# Side-chain substitutions in a minibinder against glutathione S-transferase

The target is a bacterial glutathione S-transferase.

Target sequence: MSEFLYHITSREEWSQAQSEYLPVNFAKEGFIHCSYHQQIVGSANKFFHGQRNLVLLKIIPQKITSNIVDENLEGGKVMFPHIYGPLPVDAVTQVIDFPCEQDGSFCLPQIG

Starting binder sequence: QHQQEKYFTFKSPRAQKLRAEGRRALKEAAKTYPDGDKVAARAVYEFMKAVLALAQQIEREQQQ

In silico complex, binder last:
């Protein structure tokens, strides 16, 4: 059974999705960066430190129609899932507020 | 059958290099477009889909 995938984005970007979600940086990146459950906090602290108004999308990978490549682009050994195309809104089973702490770091939020 | 082919890892160095080169080229071209440009996003999606299809073909051939 496949694990859930998780994507960190702003509430504003998420609110603009209709049938499909595509992050504003997609043309620059070429994919939607995702995390497995155990990678969420590390990714948040590395790339989103101090950012506010974030949400965490819990994604059912079986509902994704685009290619998902498990890869590491930073020279490390840990693989991250990348979605090479639009994310169907129906694939998102939970949208979770993801606030940072006062010091800008993140802790894992309550996930259903 | 197609659902399983969409989730994969490239193990072949040649397939990995092709995918990486494709992404590098698109990032260079994307410097001319603002964030959220839907035309650019659609073009990038189609470009990377083609790059990945070729990389998948290389991966399959080098595993035989």
């Amino acid at each position: 059974m496949s694990e859930f995938l998780y994507h960190i984005t702003s509430r504003e970007e998420w609110s603009q999705a209709q049938s499909e979600y595509l992050p504003v940086n997609f043309a620059k990146e070429g994919f939607i960066h995702c995390s497995y459950h155990q990678q969420i906090v590390g990714s948040a602290n590395k790339f989103f430190h101090g950012q506010r108004n974030l949400v965490l999308l819990k994604i059912i990978p079986q509902k994704i129609t685009s290619n998902i490549v498990d890869e590491n682009l930073e020279g490390g050994k840990v693989m991250f899932p990348h979605i090479y195309g639009p994310l169907p809104v129906d694939a998102v089973t939970q949208v979770i507020d993801f606030p940072c702490e006062q010091d800008g770091s993140f802790c894992l939020p309550q996930i259903g | 059958q197609h659902q399983q082919e969409k989730y994969f890892t490239f193990k072949s160095p040649r397939a990995q290099k092709l995918r990486a080169e494709g992404r590098r080229a698109l990032k260079e071209a994307a410097k001319t477009y603002p964030d959220g440009d839907k035309v650019a996003a659609r073009a990038v999606y189609e470009f990377m889909k083609a790059v990945l299809a070729l990389a998948q073909q290389i991966e399959r051939e080098q595993q035989q």

Every structure and binding outcome described here comes from computational prediction rather than measurement.

## The binder's N-terminal loop and second helix

The first mutant combines K6N, Y7S, Y45L and L52H, and its predicted binding remains comparable to that of the starting design. The binder's Ser7 gives up most of tyrosine's packing against target Ile68, and Leu45 loses target Tyr84 and Gly85. Meanwhile, Asn6 adds hydrogen bonds to the target backbone at Thr65 and Ser66, and His52 trades some packing for a hydrogen bond to target Asn67. Gains and losses may cancel, and the start remains the best design so far.

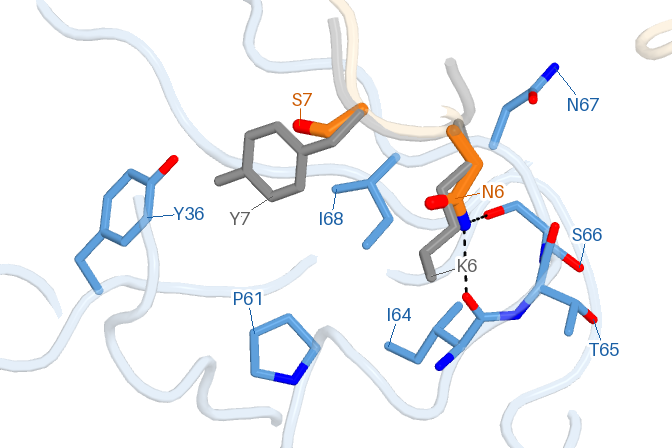
K6N and Y7S near target Tyr36 and Ile64 through Ile68, with old side chains gray, new ones orange and target residues blue. Here and below, any dashes link polar atoms that lie close in one sampled model; the text goes by what most predictions agree on, which may be fewer bonds.

Together, Y7H, F8L, A20K and A30G have no clear effect on modelled binding and are set aside. Where Tyr7 lies against target Ile68, His7 also hydrogen-bonds to target Tyr36 and Asp70. Leu8 adds contact with target Val69, Gly30 loses most of alanine's contact with target Lys28, and binder position 20 stays off the interface. One substitution could be masking another.

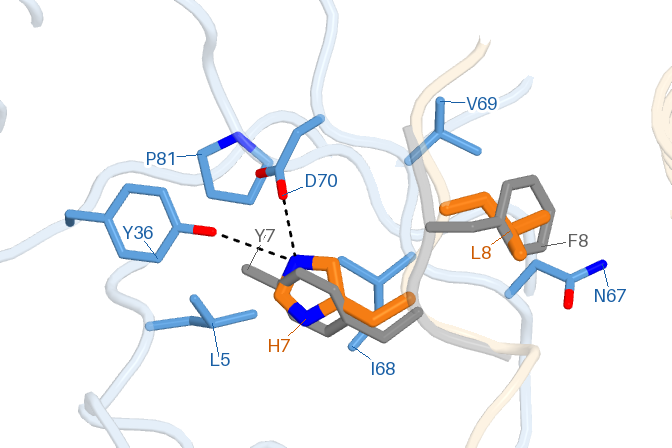
F8L and Y7H beside target Tyr36 and Asn67 through Asp70.

In the A41Y mutant, the binder's hold is predicted to be weaker, so alanine stays. Ala41, in the second helix, only grazes target Leu22, Phe26 and Ala27. Tyrosine presses against the first two, but the binder's Tyr45 loses its own contact with Phe26, suggesting that the new ring crowds a useful neighbor.

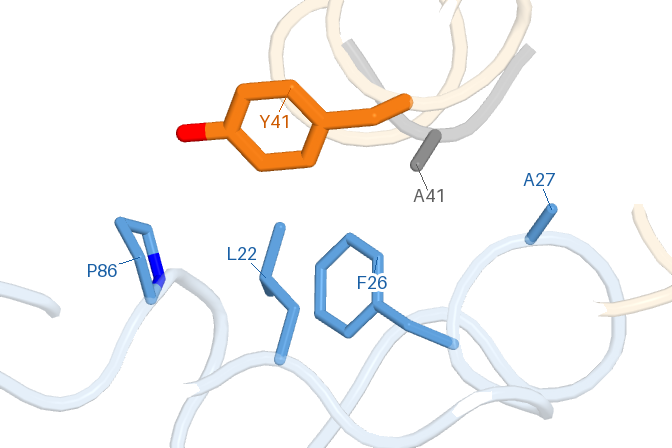
A41Y with target Leu22, Phe26, Ala27 and Pro86.

Built from the starting design, the F8L mutant is expected to bind neither more nor less strongly. Leucine keeps the backbone hydrogen bonds to target Ile68 and Asp70 and touches Val69 as well as Asn67. This position probably works mainly through backbone pairing, which either side chain allows.

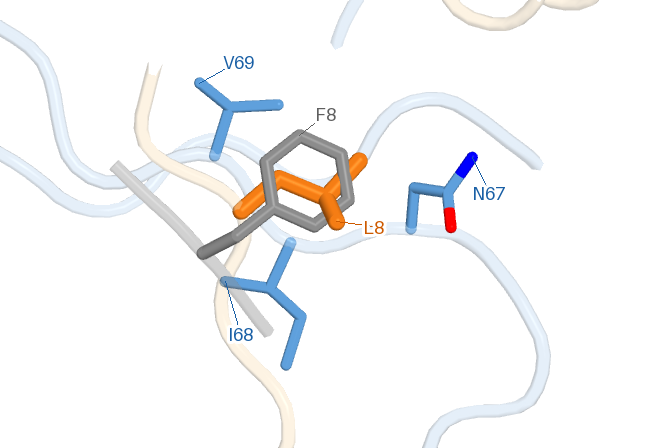
F8L beside target Asn67, Ile68 and Val69.

## Around the target's acidic side chains

Predicted binding after K27Q remains comparable. Lys27, in the binder's first helix, only brushes target Lys28 and Glu29, and glutamine brushes Lys28 alone, so there seems little to lose.

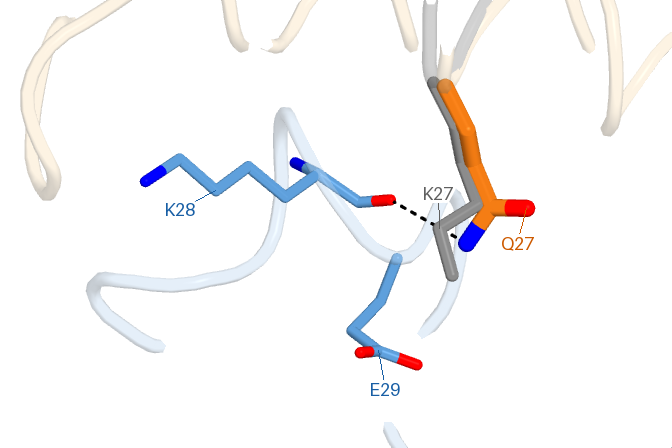
K27Q near target Lys28 and Glu29.

T9R has essentially no effect on computed binding. The binder's Thr9 scarcely reaches target Asp70 and Met79, whereas the longer arginine forms a salt bridge with the first and rests against the second. The cost of shedding water and fixing a flexible side chain may offset these contacts.

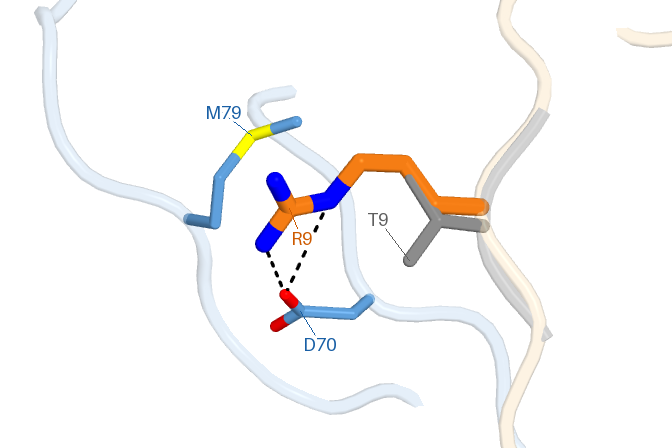
T9R with target Asp70 and Met79.

With K27R, the binder's predicted hold is unchanged. Arginine turns lysine's glancing contact with target Glu29 into a salt bridge, so once again an added charge pair brings no evident advantage.

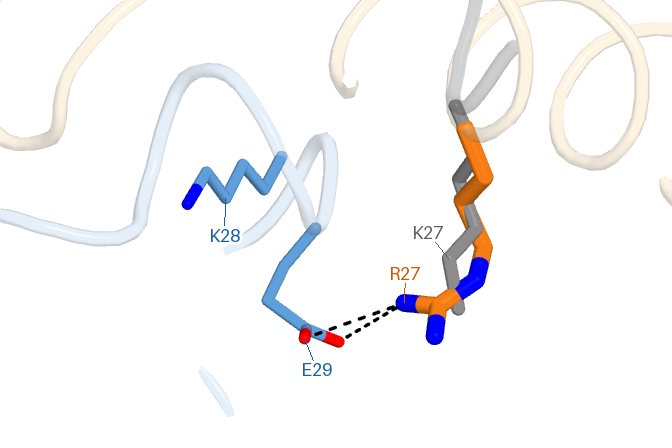
K27R near target Lys28 and Glu29.

The mutant carrying E5Y, F8Y, R19N and K27A is modelled as neither stronger nor weaker. Binder Tyr8 preserves the backbone pairing, while positions 5 and 27 make little or no contact before or after. Asn19 replaces arginine's salt bridge to target Glu71 with hydrogen bonds to Glu71 and Tyr84. The binder's Arg23 switches from target Glu29 to Glu71, perhaps compensating. The start is still the best design so far.

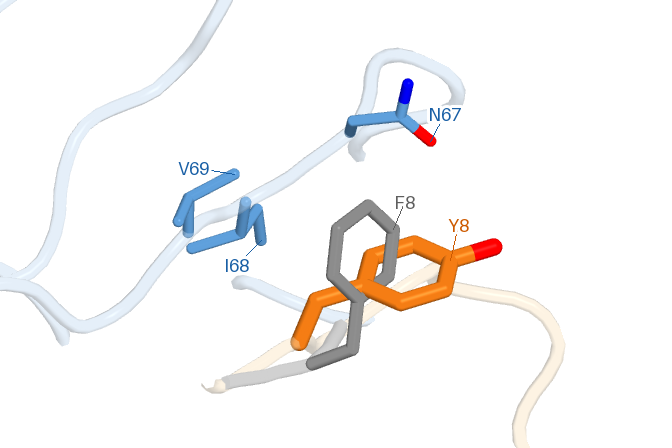
F8Y beside target Asn67, Ile68 and Val69.

## The loop between the binder's helices

Predicted binding improves after Y33V, and this mutant becomes the best design so far. Tyr33 has no lasting contact with the target, whereas Val33 makes a backbone hydrogen bond to target Lys28. The binder's Arg19 also gains contact with target Leu73. Valine's side chain cannot hydrogen-bond, so its benefit is probably indirect, perhaps through the way the loop settles.

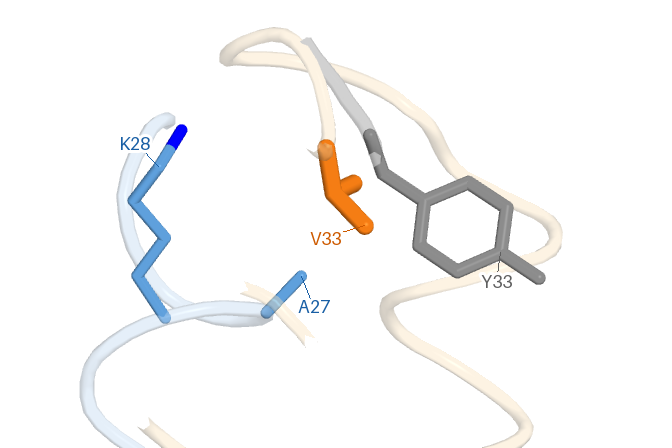
Y33V with target Ala27 and Lys28.

K31E, made with Val33 in place, is neutral for predicted binding. Both lysine and glutamate only skim target Lys28, apparently too loosely for the charge reversal to matter.

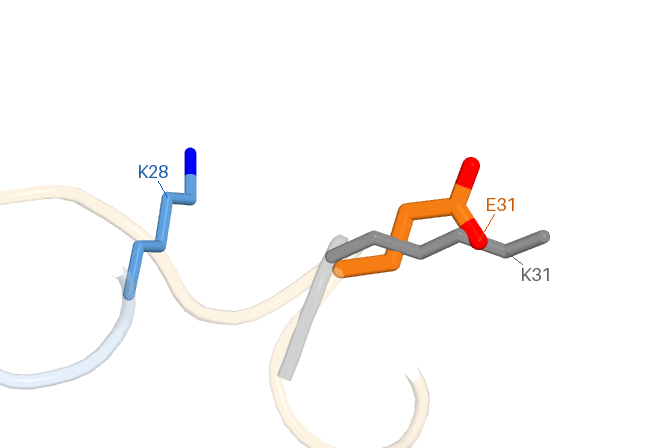
K31E near target Lys28.

In the D35W mutant, the modelled hold is far weaker. The binder's Asp35 sits against target Val24 and forms a salt bridge with Lys28, while tryptophan finds no stable partner. Distant contacts go too, including the hydrogen bond from binder Tyr7 to target Tyr36. The bulky ring may be unable to fit here without shifting the binder, and aspartate is retained.

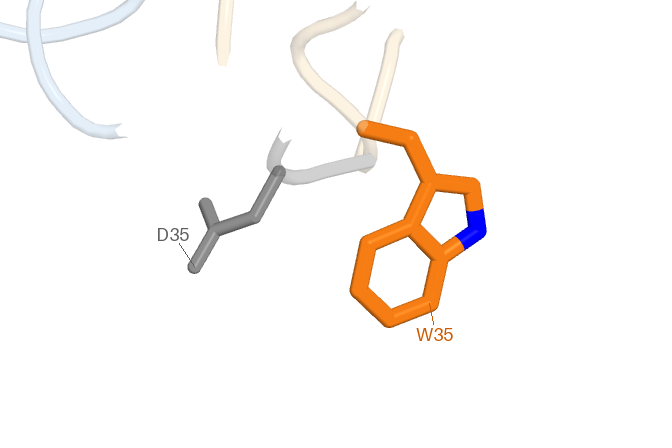
D35W, with the earlier binder superimposed on the mutant's pose.

## The target's Ile68 strand and the surface around Lys28

Built from the Val33 design, the Y7H mutant is predicted to be a far stronger binder and becomes the best design so far. In this background, Tyr7 already touches target Ile68 and hydrogen-bonds to Tyr36. Histidine keeps both contacts and adds a hydrogen bond to target Asp70, plausibly because its two ring nitrogens can serve separate partners. The earlier combination containing Y7H shows no net gain, so its other substitutions, or the absence of Val33, may obscure the benefit.

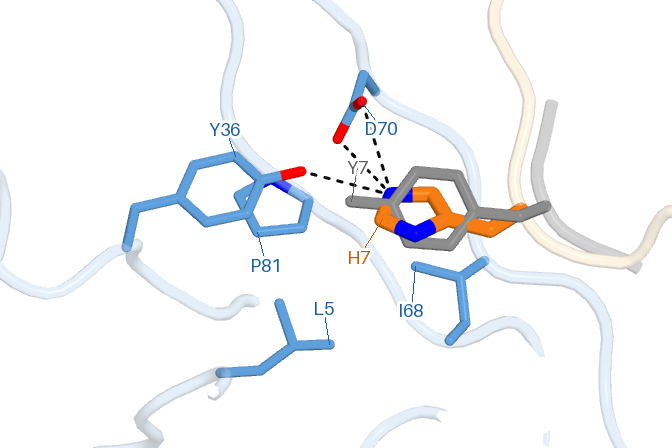
Y7H among target Leu5, Tyr36, Ile68, Asp70 and Pro81.

After H7Y, D35G, V44A and A55L, predicted binding deteriorates sharply. Tyr7 lacks histidine's hydrogen bonds to target Tyr36 and Asp70, Gly35 loses target Val24 and Lys28, and the binder's Val33 loses its backbone hydrogen bond. Ala44 still meets target Phe26 and Ala27, and binder position 55 stays out of contact. Reversing Y7H probably explains part of the decline, but the shares cannot be separated.

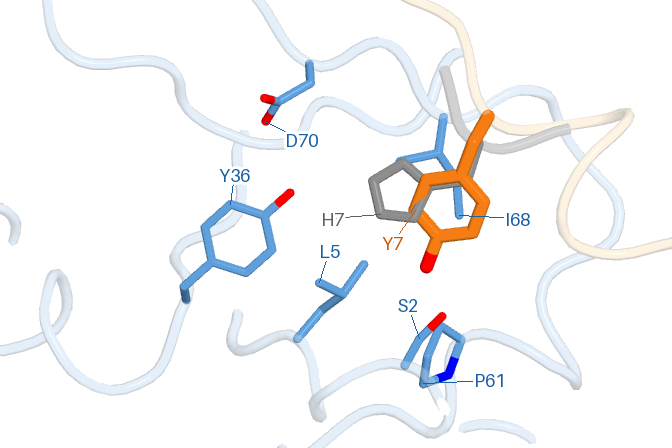
H7Y with target Tyr36, Pro61, Ile68 and Asp70.

K6R has no appreciable effect on expected binding and is not kept. Lysine's hydrogen bond to the backbone of target Thr65 gives way to one from arginine to Ile64. The main-chain pairing with target Ile68 persists, as it does with asparagine here, and likely matters more than the side chain.

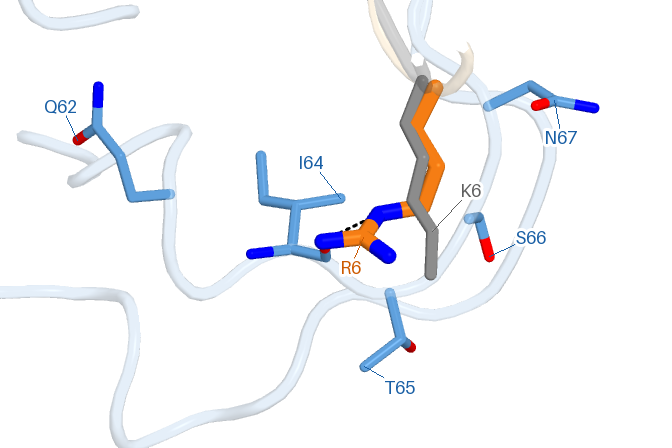
K6R near target Gln62 and Ile64 through Asn67.

With L26V, the computed hold is unchanged, and leucine stays. Either side chain makes only light contact around target Ala27 and Gly30. The binder's Val44 and Met48 lose contact with target Phe26 and Gly30, respectively, at no apparent cost.

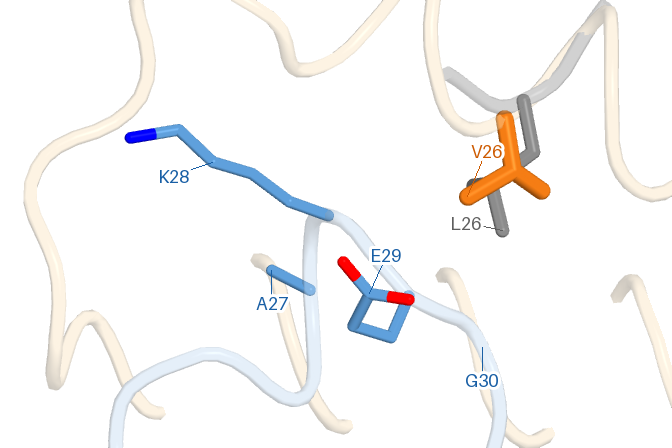
L26V beside target Ala27 through Gly30.

The D35A mutant is predicted to bind about as well as the best design so far, which keeps Asp35. Alanine stays against target Val24, although both the salt bridge and binder Val33's hydrogen bond to target Lys28 disappear. Neither bond therefore seems essential. Tryptophan and glycine both lose Val24 in much poorer mutants, suggesting that a compact side chain touching this target residue matters more than charge.

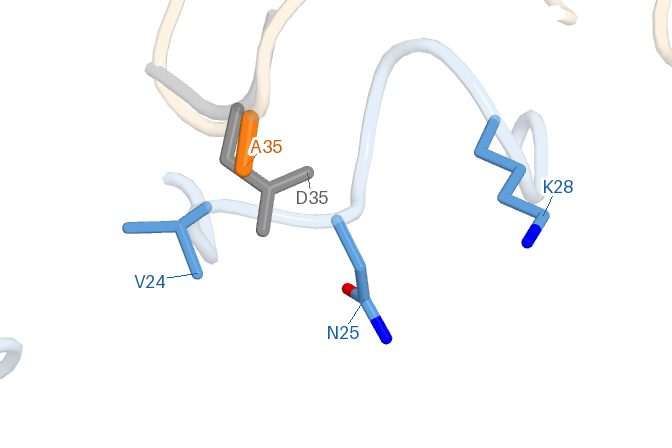
D35A with target Val24, Asn25 and Lys28.

## The binder's helices and the surface around target Tyr84

The combination of A30G, K31R, V33A and Y45F is unfavorable for predicted binding and is dropped. Phe45 retains tyrosine's contacts with target Phe26, Tyr84, Gly85 and Pro86, while binder positions 30 and 31 remain marginal. Ala33 loses the backbone hydrogen bond to target Lys28, and binder Met48 parts from target Gly30. A less settled loop could be responsible, though the missing tyrosine hydroxyl cannot be ruled out.

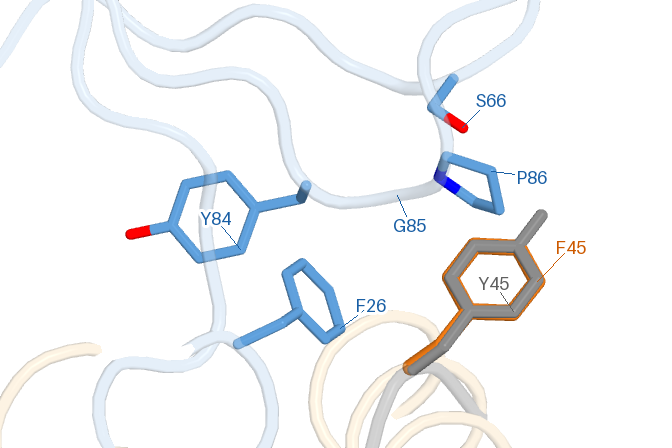
Y45F with target Phe26 and Tyr84 through Pro86.

With K6R, R19L, L26V and R42Y, the predicted hold is stronger, and all four are carried forward. Arg42 has no consistent target contact, but Tyr42 hydrogen-bonds to target Glu20 and lays its ring against Leu22 and Pro86. Leu19 exchanges arginine's salt bridge to target Glu71 for packing against Tyr84. The binder's Arg23 leaves target Glu29 to pair with Glu71 and hydrogen-bond to Tyr84.

K6R and L26V are each neutral alone, and Arg23 makes the same move in the neutral mutant containing R19N. This points toward the new contacts of the binder's Tyr42, Leu19 or both, although no mutant isolates either.

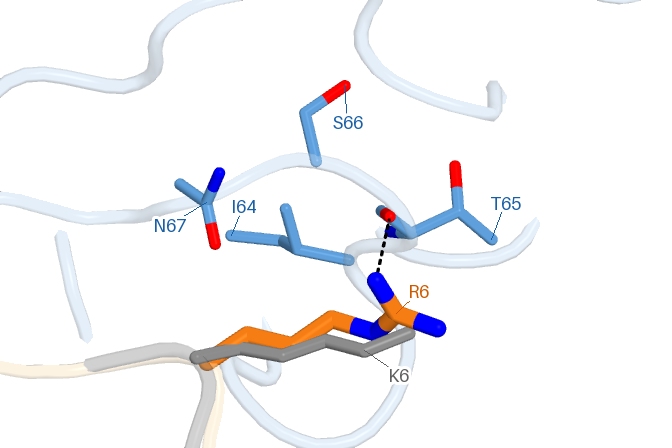
K6R beside target Ile64 through Asn67.

## The whole interface

The best design overall carries K6R, Y7H, R19L, L26V, Y33V and R42Y. It is predicted to bind far better than the start, and its interface is modelled with confidence.

Final binder sequence: QHQQERHFTFKSPRAQKLLAEGRRAVKEAAKTVPDGDKVAAYAVYEFMKAVLALAQQIEREQQQ

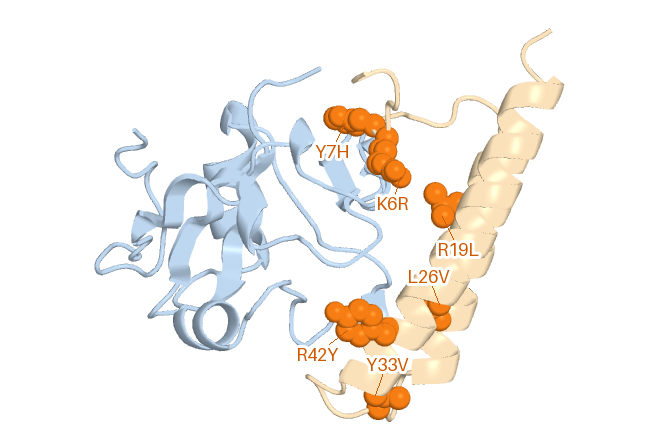
The final complex, with the target pale blue, the binder pale orange and side chains that differ from the start shown as orange spheres.

The predictions favor a binder whose backbone at positions 6 and 8 pairs with the target strand at Ile68 and Asp70. Those two side chains can vary, but position 7 prefers histidine, which links target Tyr36 and Asp70. Between the helices, the models favor valine over tyrosine at 33, and a compact residue at 35, aspartate or alanine, against target Val24.

Along the helices, the favored design covers the target's Phe26, Tyr84 and Pro86 surface with aromatic or hydrophobic side chains at 19, 45, 48 and 52. Its Tyr42 reaches target Glu20 and Leu22, and its Arg23 pairs with target Glu71, though the individual worth of these residues is untested. The predictions argue against bulky rings at binder positions 35 and 41, and they give no reward for simply adding salt bridges at 9 or 27.